The target is a DivIVA domain-containing protein from Nocardioides faecalis, or possibly one domain of it. The site lies in loops rich in arginine and phenylalanine, and the binder is a 122-residue nanobody (VHH). All structures and outcomes here are computational estimates, and none has been measured.

Target sequence: MPMSHAVSEMIQSARFTPVRFRHGYDMGEVDDLLDRVSREAAQGGAVRPLIEGRRFTQVRFREGYEMAEVDDLLARVVELADS

Starting nanobody sequence: QVQLQESGGGLVQAGDSLRLSCTTSGSGIIVLEVGWFRQAPGEEREFGASITRGGSTDYADSVKGRFTISRDNAKNTVYLQMNSLKAEDTAVYYCAAFVTLLDLGGLSKDYWGQGTQVTVSS

Backbone model:
């Protein structure tokens, strides 16, 4: 499987638990980053620079994504892309 | 002490508009998110809308397109503009603030207002 397809499939299949009344990541910001990473990977570009140092707005009252799950996915994406 | 003061509730007719205000007071705080919730008689409190420190807004499907949340940072006030009100919008409306307390090492806490009644007659 090409590396660019593997990253895109990992992102496409990702599911995050929605949370409220806990610290969660802003869903729109996460979705936007993942779209950018998927497009970059599909073009054979480096995804690590898009992910490193990225900080998402935290939310509590609106639904957000479980932070650990987002962090875990991004770590796996970088690991896969660097392999 | 962090305090939230709601205002602007009242009795209106279906189709009318109403604007709620939520003013946050306190020193040494950063307000990360302000939300409006509502509770109809015999029902659980439900999310209506919120606005983050960065200005991003979100709405429950039941109010999307009719309600607009906004803020005035100079007045530490968040507004909920409610248009095209329906009888089903009748509820006590609560504002809530997710706040970082700088003098406690950045501890974050929720604060709630006491609520303001909105009654929409058909």

Numbering is sequential along each chain, not by antibody convention, and residues are the binder's unless labelled as the target's. In the starting design, which is the initial lead, Glu33 of CDR1 hydrogen-bonds to the backbone of target Arg60, Phe61 and Arg62 and forms a salt bridge with the last. Asp110 of CDR3 pairs with target Arg60, while framework aromatics cover target Phe21 and Phe61.

## Design 1

Glu33Asp/Thr100Ile/Lys109Ala ranks worse than the starting design. No reliable pose emerges. CDR3 residues Thr100 and Lys109 lack steady contacts, so the likelier cause is that the shorter aspartate cannot reach the target backbone held by Glu33.

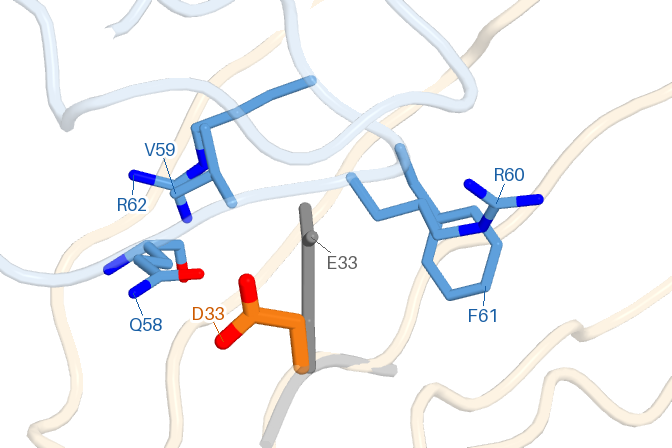
Glu33Asp overlaid on the earlier pose near target Gln58 to Arg62, with the old side chain gray, the new orange and target residues blue. Throughout, dashed lines are the polar contacts of just the one model drawn; the text follows the consensus of the predictions, so the two can differ.

## Design 2

Glu33Phe/Val34Leu is predicted to be strongly deleterious. The binder's placement becomes uncertain. Phenylalanine can supply neither the hydrogen bonds nor the charge of Glu33, although enlarging Val34, which only grazes target Phe61, may also contribute.

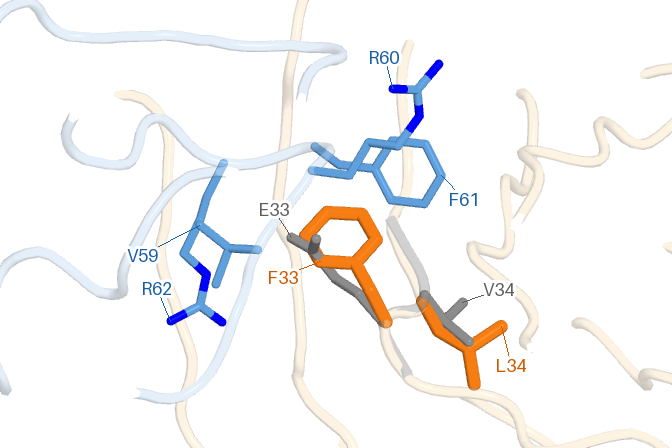
Glu33Phe/Val34Leu on the earlier pose, beside target Val59 to Arg62.

## Design 3

Ser50Leu/Phe98Leu/Ser108Asn ranks far better and becomes the current lead. In CDR2, Leu50 trades serine's hydrogen bonds to target Arg62 for packing against target Phe61 and Arg62. In CDR3, Leu98 keeps target Arg60 but leaves target His23 and Phe61 for Val59, and Asn108 meets target Gln58 where serine skimmed target His23.

The pose shifts: Asp58 gains a salt bridge to target Arg20, Phe47 moves from target Arg20 and Phe61 to Phe21, and Glu33 exchanges its bond to the backbone of target Arg62 for packing. Better nonpolar fit may underlie the gain, but no mutation is isolated.

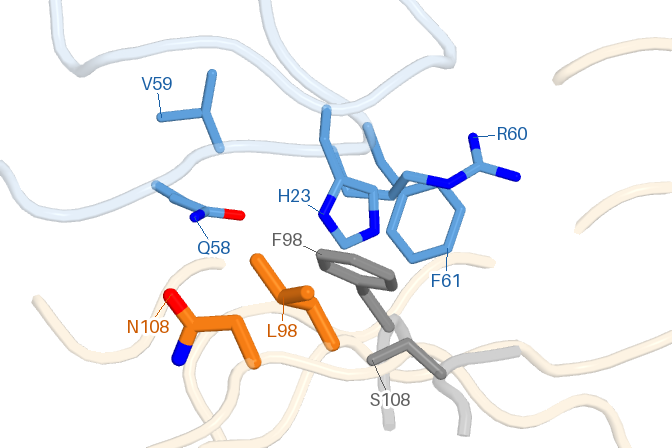
Phe98Leu/Ser108Asn with target His23 and Gln58 to Phe61.

## Design 4

Glu33Gln/Leu98Tyr/Asn108Tyr is much less likely to bind than the current lead, by the model. It has no dependable pose. Glutamine keeps the length of Glu33 but lacks the charge that pairs with target Arg62, and the tyrosines may crowd target Gln58 to Arg60.

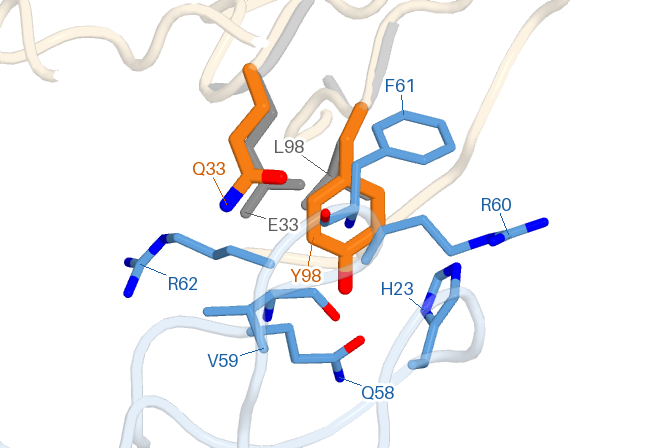
Glu33Gln/Leu98Tyr on the earlier pose, near target His23 and Gln58 to Arg62.

## Design 5

Glu33Arg/Leu98Ser is computed to be highly unfavorable. The complex is poorly defined, plausibly because Arg33 repels target Arg62 and serine gives up leucine's packing against target Val59 and Arg60.

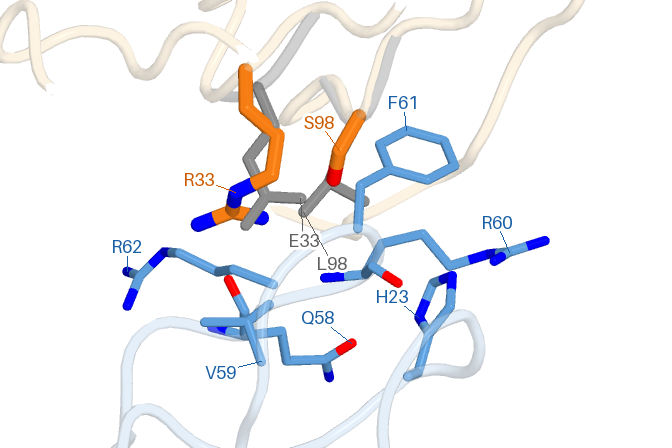
Glu33Arg/Leu98Ser on the earlier pose, facing target His23 and Gln58 to Arg62.

## Design 6

Leu50Glu/Asn108Pro/Asp110Ser is expected to hurt greatly. No clear binding mode remains. Glu50 puts a charge where leucine meets target Phe61, Ser110 cannot form the salt bridge to target Arg60, and proline may distort CDR3 beside target Gln58.

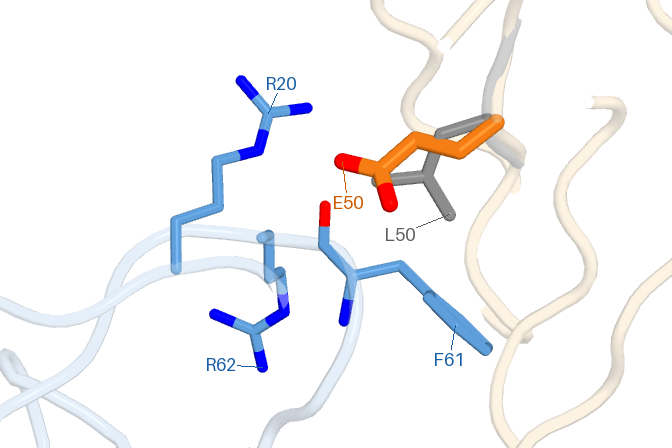
Leu50Glu on the earlier pose, with target Arg20, Phe61 and Arg62.

## Design 7

With Glu33Tyr/Ala96Ile, the design ranks far worse. It cannot be placed reliably. Tyrosine removes the carboxylate that grips the target loop, and isoleucine may be too large where Ala96 of CDR3 lies against target Phe61.

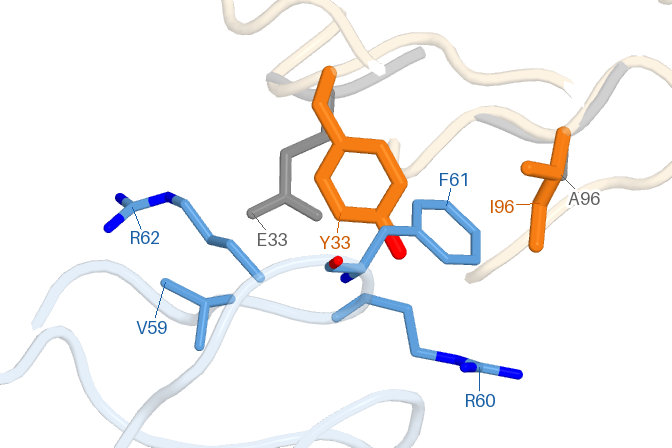
Glu33Tyr/Ala96Ile on the earlier pose, beside target Val59 to Arg62.

## Design 8

Thr100Val/Gly105Asp is predicted to be beneficial and is carried forward. Where glycine only brushes target Arg55, Asp105 of CDR3 forms a salt bridge. Position 100 has no steady contact before or after, so the charge pair is the visible explanation, though not a demonstrated one.

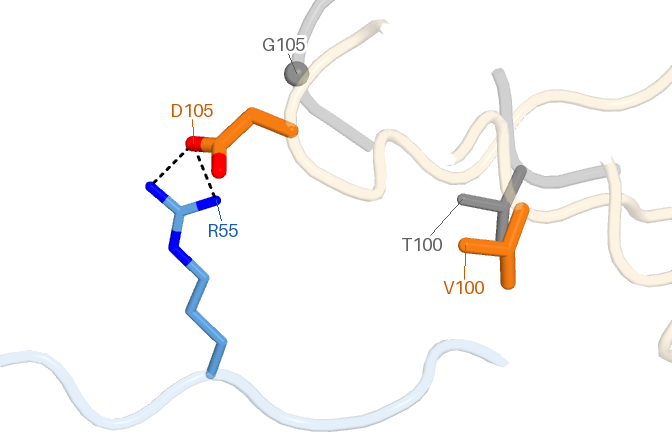
Thr100Val/Gly105Asp with target Arg55.

## Design 9

Leu32Tyr/Leu98Ser/Asp105Gly is computed to be strongly unfavorable. The pose is unresolved. The mutations remove the leucine lying against target Val59 and Arg60 and the acid paired with target Arg55, while adding CDR1 bulk near target Thr57 and Gln58. Any of these could contribute.

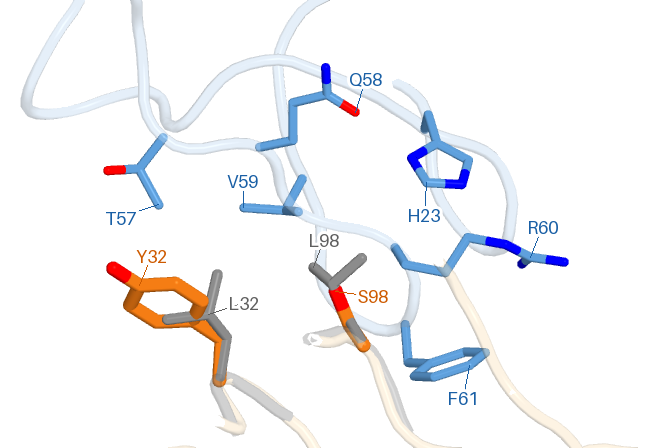
Leu32Tyr/Leu98Ser on the earlier pose, near target His23 and Thr57 to Phe61.

## Design 10

Asn108Thr/Lys109Met ranks better, and both mutations join the current lead. Thr108 rests against target Gln58 as asparagine does, and Met109 loses lysine's marginal contact with target His23. These contacts do not explain the gain, though shedding a positive charge near an arginine-rich site might.

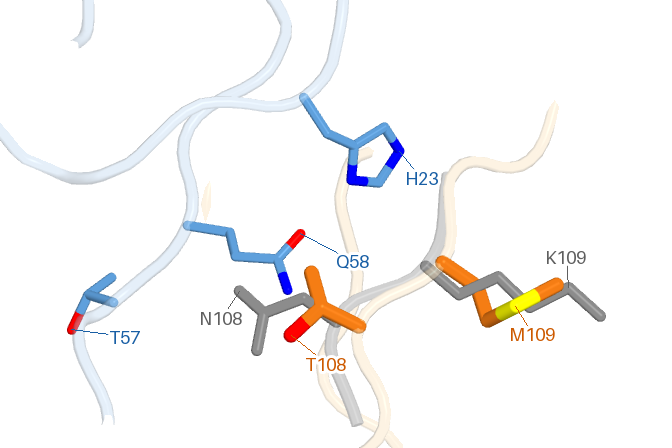
Asn108Thr/Lys109Met with target His23, Thr57 and Gln58.

## Design 11

By the model, Glu33Asp/Thr108Lys is far less likely to bind. No trustworthy pose is found. Aspartate preserves the charge, suggesting that reach also matters at position 33, but the lysine introduced beside target Gln58 may share the blame.

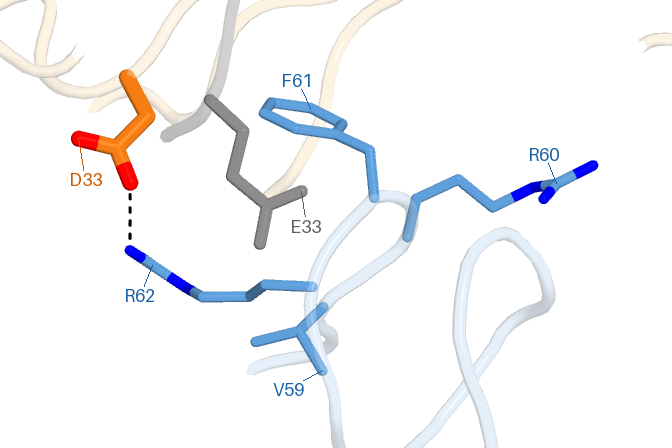
Glu33Asp with target Val59 to Arg62.

## Design 12

Glu33Lys/Asp110Thr is predicted to be severely deleterious. The binder finds no settled position, probably because target Arg62 and Arg60 both lose their acidic partners and Lys33 brings a like charge.

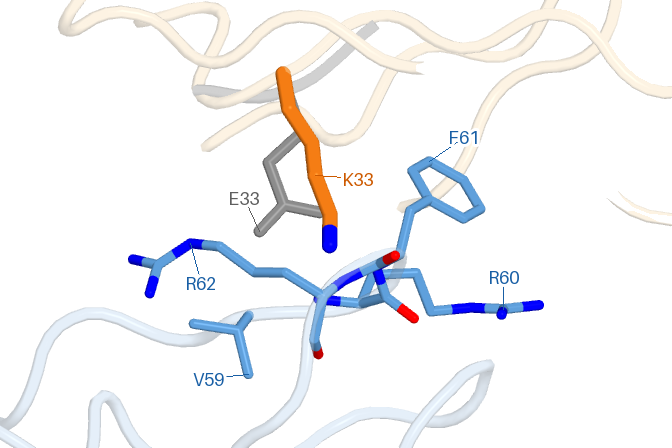
Glu33Lys on the earlier pose, facing target Val59 to Arg62.

## Design 13

Gly28Asp/Asp105Gly is predicted to be neutral, and the current lead stands. Position 28 in CDR1 makes no steady contact either way, while Gly105 loses the salt bridge and backbone hydrogen bond to target Arg55. That pairing appears dispensable, unless Asp28 compensates by preserving net charge.

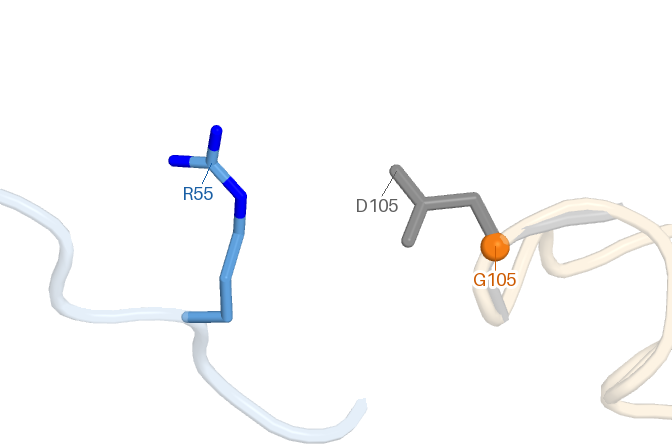
Asp105Gly with target Arg55.

## Design 14

Glu33Tyr/Leu50Ile ranks far worse. Its orientation on the target is uncertain. Losing the polar bonds of Glu33 is the likelier cause, although β-branched isoleucine may also fit target Phe61 and Arg62 less well than leucine.

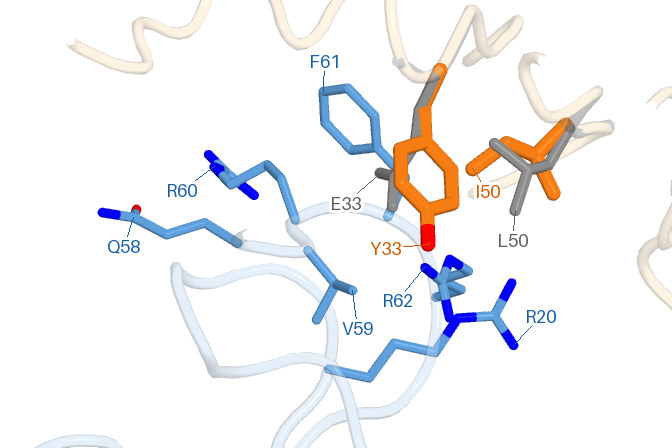
Glu33Tyr/Leu50Ile on the earlier pose, near target Arg20 and Gln58 to Arg62.

## Design 15

Leu32Gly/Leu50Ser/Thr108Lys is expected to hurt substantially. Gly32 loses contact with target Thr57, and Ser50 hydrogen-bonds to target Arg62 in place of leucine's packing. Lys108 touches target His23 and hydrogen-bonds to target Gln58.

The pose shifts, breaking the salt bridge from Asp58 to target Arg20 and returning Phe47 from target Phe21 to Phe61 and Arg62. This partly reverses Design 3, suggesting that position 50 helps set the orientation.

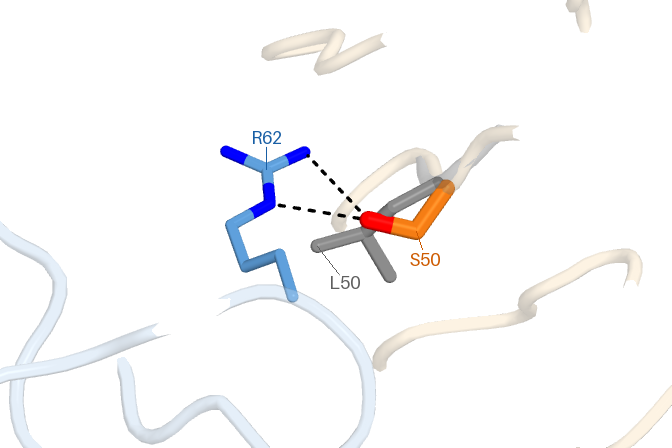
Leu50Ser with target Arg62, the old binder overlaid on the new pose.

## Design 16

Asp58Glu/Leu98Gly is computed to be very unfavorable. No convincing complex results. Glycine leaves no side chain to meet target Val59 and Arg60, and the longer acid in CDR2 may misalign the salt bridge to target Arg20.

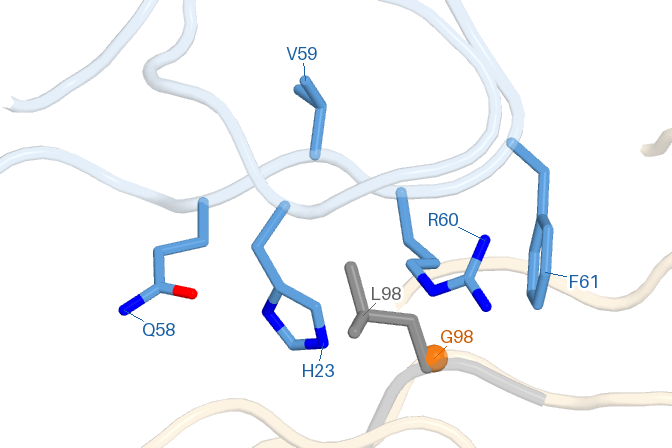
Leu98Gly on the earlier pose, beside target His23 and Gln58 to Phe61.

## Design 17

The Asp58Glu/Ala97Asp/Gly106Leu combination ranks far worse. Its pose is undetermined. Besides lengthening the partner of target Arg20, it puts a charge near target Phe61 and replaces a flexible CDR3 glycine near target Arg55, effects that cannot be separated.

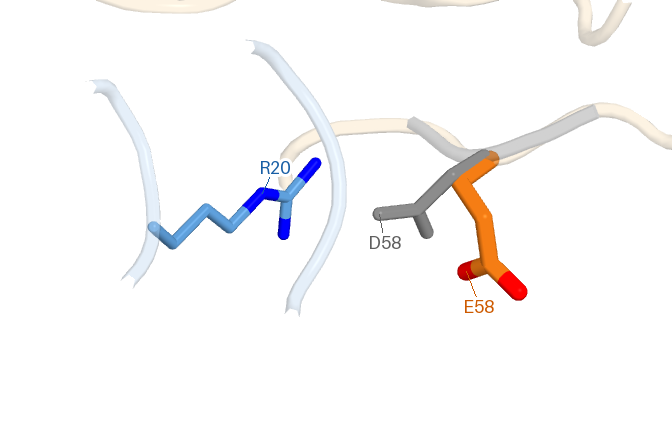
Asp58Glu on the earlier pose, with target Arg20.

## Design 18

Leu32Val/Gly106Ser/Asp110Thr makes binding much less likely, by the model. Placement is unreliable. Asp110 hydrogen-bonds to target His23 and pairs with target Arg60, so losing it is a plausible cause, alongside the changes near target Thr57 and Arg55.

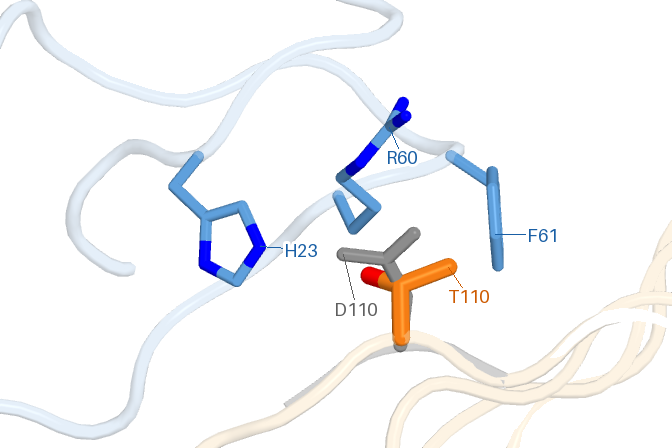
Asp110Thr on the earlier pose, near target His23, Arg60 and Phe61.

## Design 19

Leu32Phe/Ala96Leu/Ala97Leu is predicted to be strongly deleterious. It yields no well-defined pose. The leucines may overfill the space around target Phe61, and phenylalanine adds bulk where Leu32 meets target Thr57.

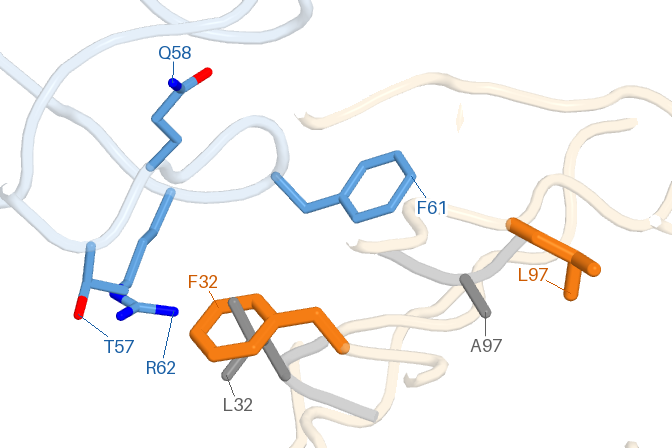
Leu32Phe/Ala97Leu with target Thr57, Gln58, Phe61 and Arg62.

## Final design and interface preferences

Design 10 is the best overall, carrying Ser50Leu/Phe98Leu/Thr100Val/Gly105Asp/Ser108Thr/Lys109Met. It ranks far better than the start, and its predicted interface is moderately confident.

Final sequence: QVQLQESGGGLVQAGDSLRLSCTTSGSGIIVLEVGWFRQAPGEEREFGALITRGGSTDYADSVKGRFTISRDNAKNTVYLQMNSLKAEDTAVYYCAALVVLLDLDGLTMDYWGQGTQVTVSS

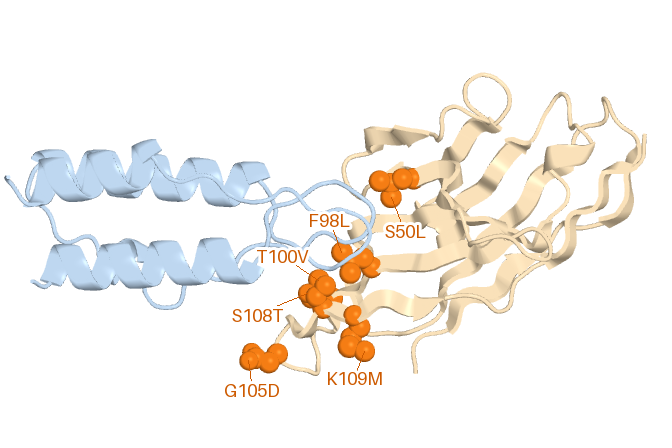
The final complex, with the target pale blue, the binder pale orange and side chains that differ from the start as orange spheres.

The predictions favor acids facing the target's arginines: Glu33 at target Arg62 and the adjacent backbone, Asp110 at target Arg60 and Asp58 at target Arg20. Asp105 at target Arg55 seems optional. They also favor nonpolar packing, with Phe37, Leu50, Ala96 and Trp112 around target Phe61, Phe37 and Phe47 on target Phe21, and Leu98 on target Val59 and Arg60. Leu32 and Thr108 extend the contact to target Thr57 and Gln58.

Because mutations always come in groups, preferences at single positions are inferences. The best supported is to keep Glu33, since every design replacing it ranks worse, even with aspartate or glutamine. The predictions also argue against removing the acid at 110, lengthening it at 58, polar residues at 50, serine or glycine at 98, bulk at 96 or 97, and lysine at 108.